The target is prefoldin subunit alpha from Heimdallarchaeum.

Target sequence: MASNKPQIGQEELSKLLYSAQQLEQQAGQYQKQLEVFQSYLADMNNAEKAMKELKNISDEKNILVPIGAGNFIHASVKKTEKVISSLGAGVHAEILIDQALANIEKRKTDVNNQISQVQASYNQVIERLKEIDSFVRMIQQG

Starting minibinder: NVLDSLIDAMKSLVEEVLEDGDDDDIDDAIEYFLALERRAIRSLVGDDDDDDDDDDIVDVDEDDVDELLDFLFNIEIYIDILRIRKKSQ

Backbone model:
């Protein structure tokens, strides 16, 4: 007789284990979101670096443009005040480089806020999973 | 800030769909955000008829594009989150 051991029925144990499975799936979703957000930051850092280099062009600069399979062509970039930015839905706009740089900073802030929120949610899921694991281990020690 | 409030509302919708939605709810949310994206772009660049002489590059007011670029970027984020969920199922 387990007089001081917590008792849990088969149905209640099944519900708990199902919850743990759902939490594991949720944790996986958060990890995938974090990977996408980190990719956004990397892309934004690369674009920011390129735009700052464009601002430093005094007249014209020769560059190499990748065309795939390890091949490049020569191109020249003239000094410019504007870049072409995607708005979405296949539509683009020509905007000032300084405005594009300011927008990148706003986007970085938004993505970092999302990362913080998702990371907090992920940590909560992990702590809940640890609680379930500890409880299941306690019941199984008998 | 109205756009920040709309972004927060969009976030809440996505969280609700991810928590309780099935595949059809996820698809509906994606279509809602795609339609919202089109409407926001239309408000920025005006009504564009099916004129094949137009480029996909439009002129926009500097002040208008700054606020809407951030809003449009958040729409794209939420679409990507919903698509990640759909691929996992």
């Amino acid at each position: 007789m387990a007089s001081n051991k917590p008792q849990i029925g088969q149905e209640e144990l099944s519900k708990l284990l199902y919850s743990a499975q759902q939490l594991e799936q949720q944790a996986g979703q958060y990890q995938k979101q974090l990977e996408v957000f980190q990719s956004y930051l990397a892309d934004m850092n690369n674009a920011e670096k390129a735009m700052k280099e464009l601002k430093n062009i005094s007249d014209e600069k020769n560059i190499l443009v990748p065309i795939g399979a390890g091949n490049f062509i020569h191109a020249s970039v003239k000094k410019t005040e504007k870049v072409i930015s995607s708005l979405g839905a296949g539509v683009h706009a020509e905007i000032l480089i300084d405005q594009a740089l300011a927008n990148i900073e706003k986007r970085k802030t938004d993505v970092n806020n999302q990362i913080s929120q998702v990371q907090a949610s992920y940590n909560q899921v992990i702590e809940r999973l640890k609680e379930i694991d500890s409880f299941v281990r306690m019941i199984q020690q008998g | 800030n109205v756009l920040d409030s709309l972004i927060d509302a969009m976030k809440s919708l996505v969280e609700e769909v991810l928590e309780d939605g099935d595949d059809d709810d996820i698809d509906d949310a994606i279509e809602y955000f795609l339609a919202l994206e089109r409407r926001a772009i239309r408000s920025l660049v005006g009504d564009d008829d099916d004129d094949d002489d137009d480029d996909d590059i439009v002129d926009v007011d500097e002040d208008d594009v700054d606020e809407l670029l951030d809003f449009l970027f958040n729409i794209e984020i939420y679409i990507d989150i919903l698509r990640i969920r759909k691929k996992s199922q």

Every structure and every effect on binding described here comes from a computer model, and none has been measured.

What happens when the binder's third helix takes the edit E62Q?

Prediction: A gain, and this candidate becomes the baseline. E62 lay against target L96 and Q99. The glutamine instead hydrogen-bonds to the backbone of target E94 and L96 and rests on I95. An amide can donate hydrogen bonds as well as accept them, which may suit this strand.

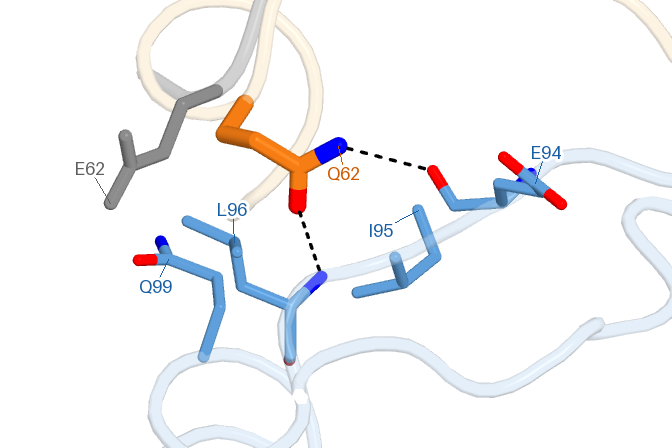
E62Q near target E94, I95, L96 and Q99, with the old side chain in gray, the new one in orange and target residues in blue. Here and below, any dashes link polar atoms that lie close in one sampled model; the description keeps to bonds found in a majority of the models.

How does E37R+L69Q+I77L compare with that baseline?

Prediction: It scores below. In the second helix, R37 shifts from target G88 to A89, while binder I41 loses its contacts with L87 and G88. In the third, Q69 adds hydrogen bonds to target S85, S86 and N103, and L77 keeps the isoleucine's partners, F37 and Y40. The new polar bonds may not repay the lost packing.

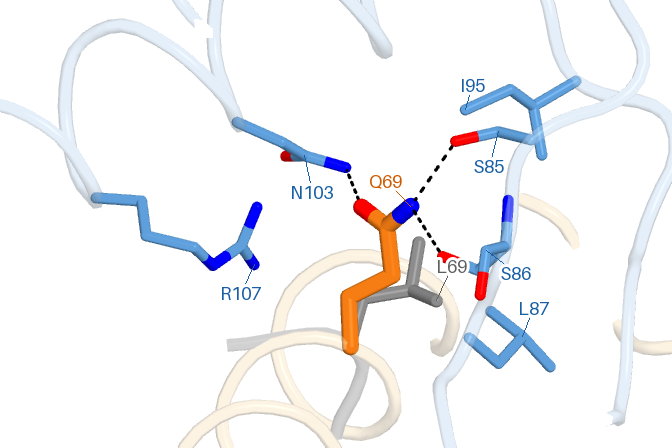
L69Q among target S85, S86, L87, I95, N103 and R107.

What about D4L+E76D, in the first and third helices?

Prediction: A loss. Position 4 has no lasting target contact either way. E76 only grazed target Y40 and G88, whereas D76 makes a backbone hydrogen bond to Y40. These contacts do not account for the drop.

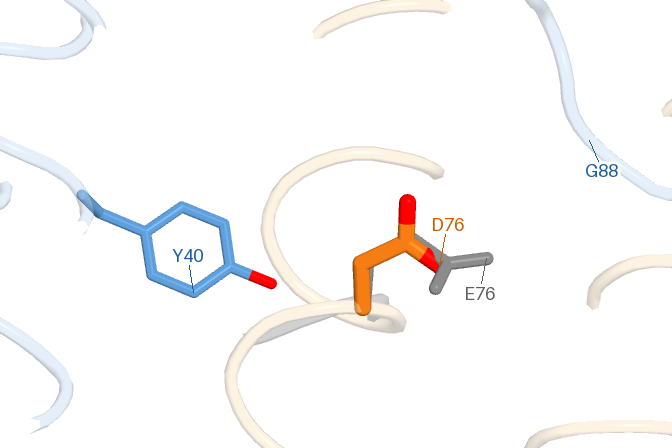
E76D beside target Y40 and G88.

How does I41V+I81L fare?

Prediction: It scores above the baseline and replaces it. V41, smaller by one carbon, still covers target L87, G88 and V91. In the third helix, L81 keeps target Q33 and V36 but lets go of F37. Both sites stay hydrophobic, so a subtly better fit is plausible, though neither edit can be credited alone.

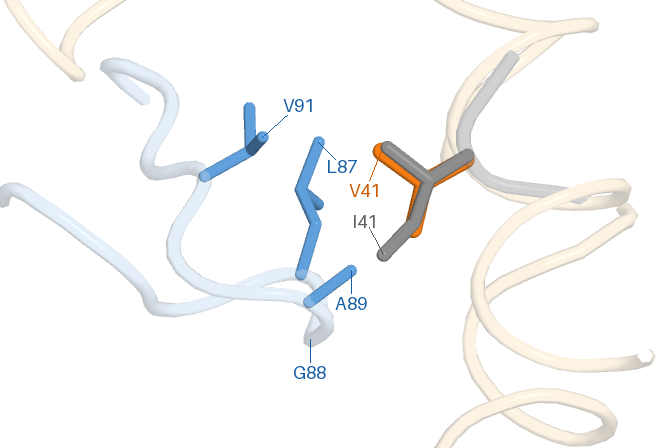
I41V with target L87, G88, A89 and V91.

What follows from V41K+L44P, both in the second helix?

Prediction: A large loss, and the model cannot place the binder with confidence. V41 sat on target L87, G88 and V91, and L44 brushed L87. Lysine would bring a charge to that nonpolar patch, and proline tends to break helices, so either could be responsible.

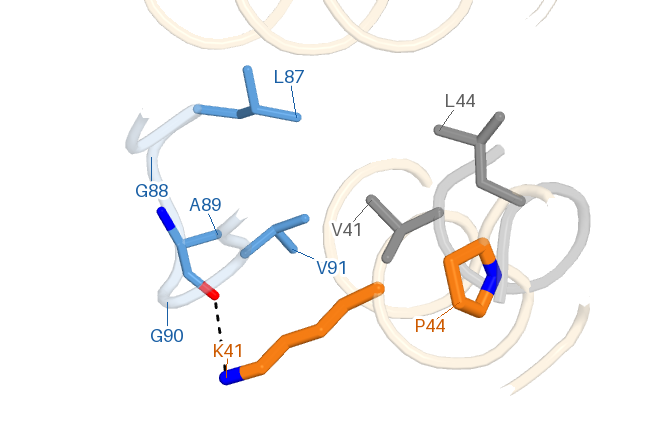
V41K and L44P with the target stretch from L87 to V91.

Does D56V, in the binder's long loop, make a difference?

Prediction: The result is essentially unchanged, so D56 stays. Aspartate and valine both form a backbone-to-backbone hydrogen bond with target H92, a link that needs no particular side chain.

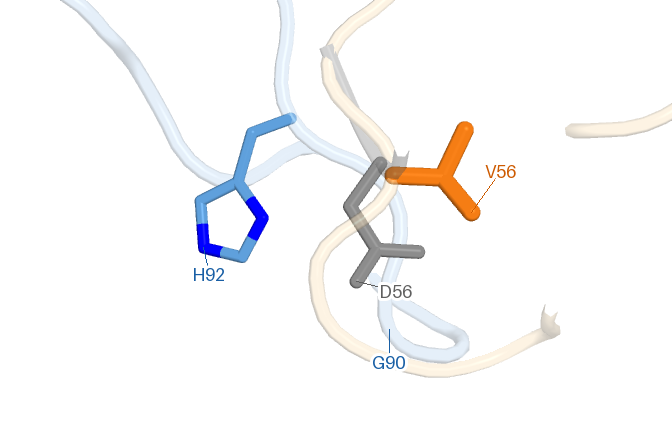
D56V near target G90 and H92.

Where does K11F+V41H+V60F land?

Prediction: Far below the baseline. In the first helix, F11 trades a hydrogen bond to target Q117 for packing on F37 and Q114. H41 gives up the valine's seat and merely skims target L87. In the loop, F60 loses target A93, while binder I57 and V58 lose target I84 and V91. The larger side chains may be pushing the binder off the target's strands.

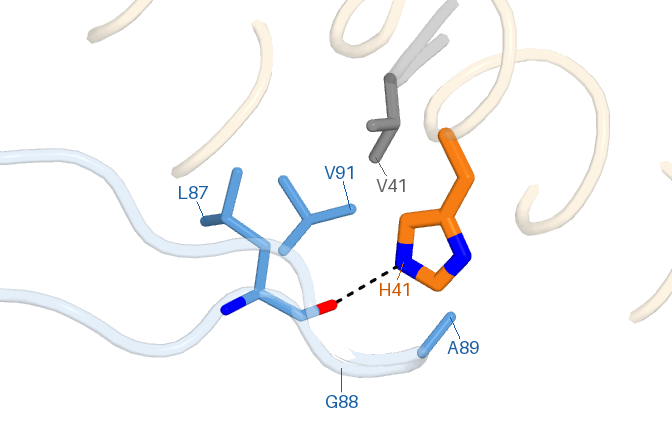
V41H with target L87, G88, A89 and V91.

What is the effect of D55N+L72S+R85K?

Prediction: A gain, and all three edits enter the baseline. Loop position 55 has no stable target contact before or after. In the third helix, S72 lightly touches target L87, as the leucine did, and also G88, while K85 has less contact with Q29 than the arginine had. Binder L68 now rests on L87, and V41 shifts from L87 to A89. A smaller residue at 72 may let its neighbours resettle, but the cause is not isolated.

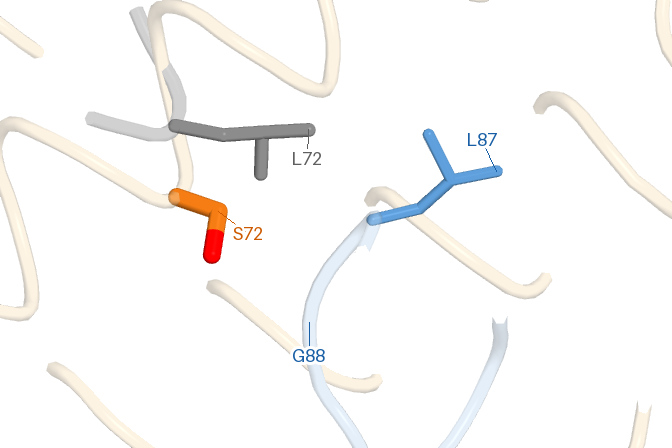
L72S beside target L87 and G88.

How does the binder respond to E37R+R38E+L68K?

Prediction: With a large loss. R37 still lies on target G88, and E38 moves closer to A89. K68 keeps little of the leucine's packing on target L87, and binder V41 slips from G88 and A89 to L87. Putting a charge against a hydrophobic residue may be costly, though the two charge reversals could also contribute.

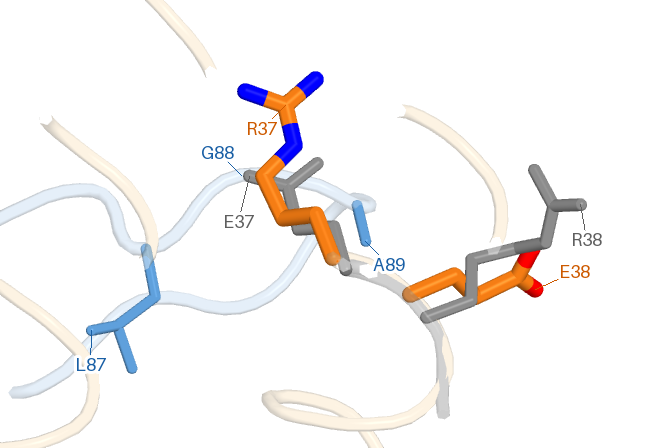
E37R and R38E near target L87, G88 and A89.

And K11Y+V41E?

Prediction: This candidate scores below the baseline. Y11 gives up the hydrogen bond to target Q117 for glancing contacts with Q33, Q114 and V118. E41 keeps target A89 and V91 but loses G88. Like lysine and histidine, glutamate may be too polar or too bulky here, although none of the three is tried alone.

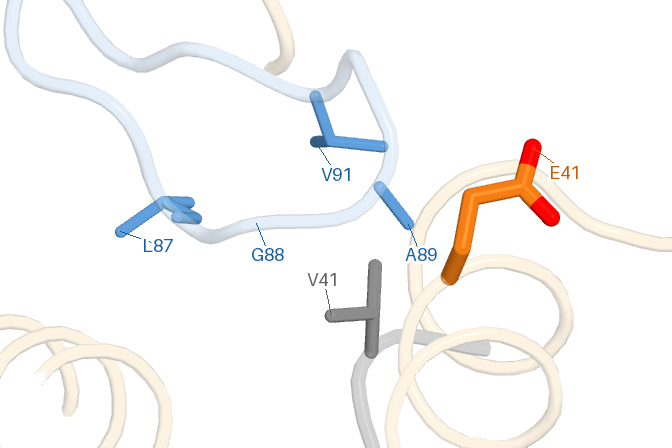
V41E with target L87, G88, A89 and V91.

What does D56Y+I84E+K85Q do?

Prediction: It scores level with the baseline and is not kept. Y56 retains the backbone bond to target H92, adds one to G90 and lies on V91. In the third helix, E84 meets target K32 and V36 as the isoleucine did, and Q85 settles on Q29. Hydrogen bonds elsewhere to target Q99 and Q29 disappear, perhaps offsetting the additions.

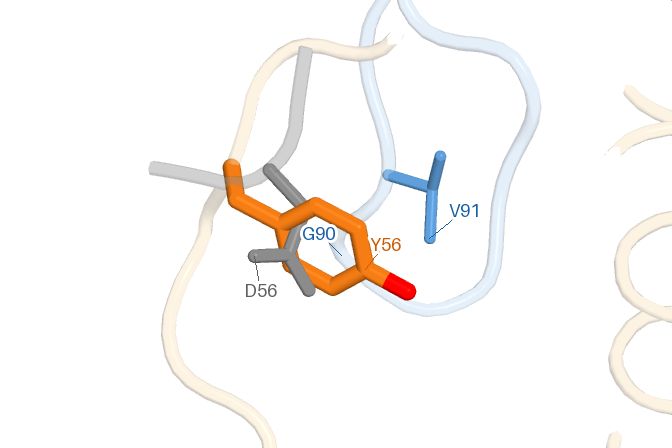
D56Y near target G90 and V91.

How does L18Q+D80E score?

Prediction: About the same, so the baseline stands. First-helix position 18 only grazes target Q33 in either form. In the third helix, D80 hydrogen-bonded to target Y40 and lay against it, while the longer E80 rests on V36. That bond to Y40 therefore seems dispensable.

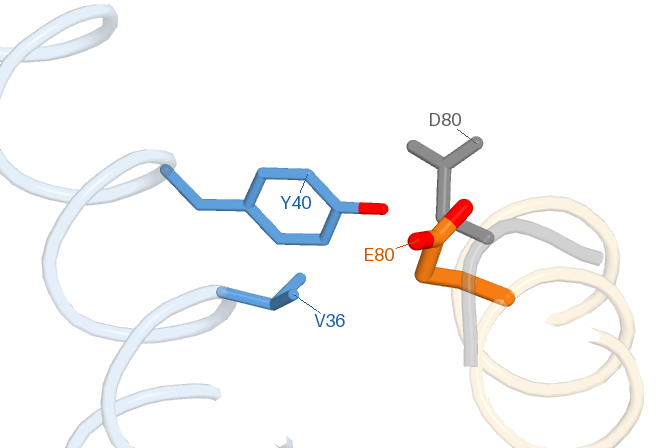
D80E with target V36 and Y40.

What comes of V65A+L69A+I77L, all in the third helix?

Prediction: A gain, making this the new baseline. V65 loosely touched several target residues, whereas A65 packs on I95. A69 retains only light contacts where the leucine pressed on target L87 and N103. L77 keeps target F37 and Y40 and adds a backbone hydrogen bond to Y40. Alanine favors helices and may let this one sit more comfortably. I77L also appeared in a losing candidate, so its own contribution is uncertain.

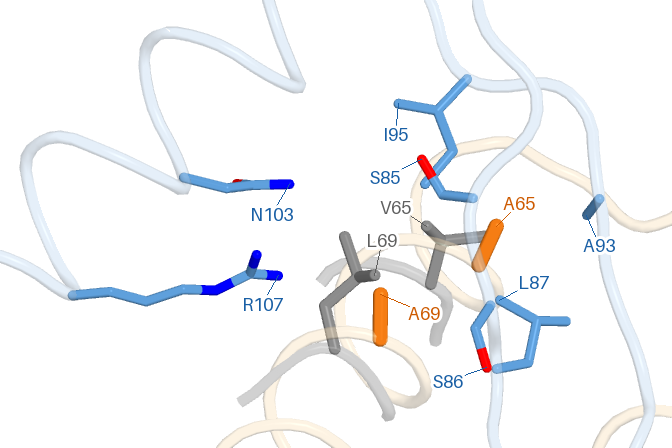
L69A and V65A with target S85, S86, L87, A93, I95, N103 and R107.

Does I57N+D70W shift the result?

Prediction: Not appreciably, and neither edit is kept. In the loop, N57 loses the isoleucine's packing on target I84 and H92. In the third helix, W70 replaces salt bridges to target K106 and R107 with packing on those residues and D110. A broad ring against their long side chains may compensate for the lost charge pairing.

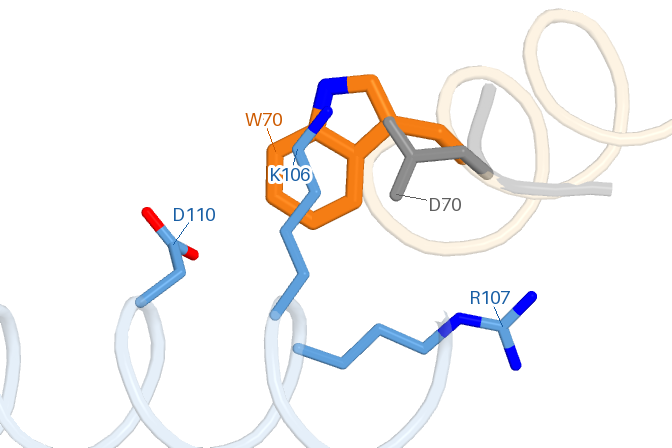
D70W with target K106, R107 and D110.

How about E76L+L77I+I84V?

Prediction: A tie, leaving the baseline in place. L76 keeps the backbone hydrogen bond to target Y40 and adds packing there. I77 loses its own bond to Y40 but still lies on it and on F37. V84 retains target K32 and V36. The nonpolar contacts survive, which may explain the even result.

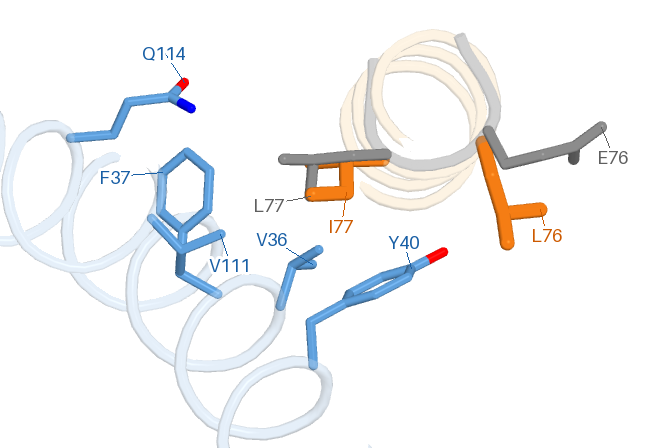
L77I and E76L with target V36, F37, Y40, V111 and Q114.

Where does K11D+L77V rank?

Prediction: It scores far below the baseline. K11 brushed target Q114 and Q117, while D11 has no lasting contact. V77 still meets target F37 and Y40, but the backbone bonds from binder positions 76 and 77 to Y40 are lost, as is D80's packing there. Valine may be too short to fill this site as leucine or isoleucine does, though K11D could share the blame.

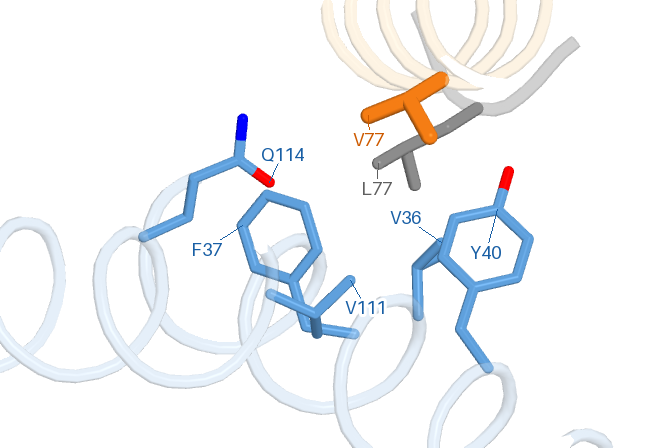
L77V with target V36, F37, Y40, V111 and Q114.

What happens with D4R+S72H+L81I?

Prediction: No real change, so the baseline holds. D4 made no steady contact, whereas R4 brings a positive charge near target K106. H72 hydrogen-bonds to target S86 and packs on S86, L87 and G88, which the serine only skimmed. I81 matches the leucine's contacts with target Q33, V36 and F37. Charge repulsion may cancel any benefit from the histidine.

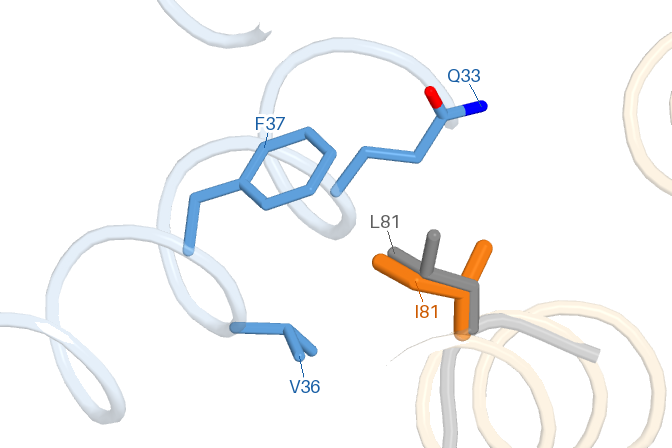
L81I with target Q33, V36 and F37.

The best design overall carries I41V+D55N+E62Q+V65A+L69A+L72S+I77L+I81L+R85K. It shows a large predicted gain over the start, and its interface is modelled with confidence.

Final sequence: NVLDSLIDAMKSLVEEVLEDGDDDDIDDAIEYFLALERRAVRSLVGDDDDDDDDNDIVDVDQDDADELADFSFNIELYIDLLRIKKKSQ

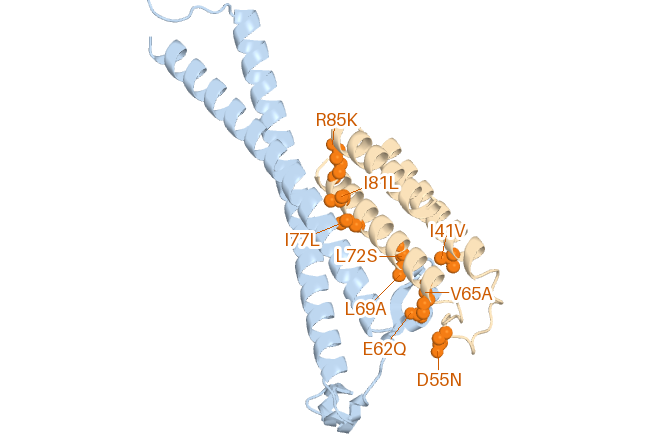
The whole final complex, with the target in pale blue, the binder in pale orange and the side chains that differ from the start as orange spheres.

On the target's helices, the predictions favor a hydrophobic face along the binder's third helix. Binder F73 lies on target Y40, M44, R107 and V111, and leucine or isoleucine at 77 and 81 covers Y40, F37, V36 and Q33. On the target's strands and the turn between them, they favor a compact nonpolar residue at 41 against G88 and V91, and leucine at 68 against L87. Alanines at 65 and 69 suit the model as part of a combined change.

Binder positions 56 and 58 pair with target H92 through the backbone, and 56 tolerates very different side chains. Among the polar positions, glutamine is preferred to glutamate at 62, the only gain traced to a single edit. Binder D66 and S88 hydrogen-bond to target Q99 and Q29, and D70 pairs with K106 and R107, although those salt bridges appear replaceable.

The predictions argue against charged or bulky polar residues at binder position 41, proline at 44, lysine at 68, valine at 77, arginine at 37 and replacing K11. Each was tried only alongside other edits, so these cautions are inferences.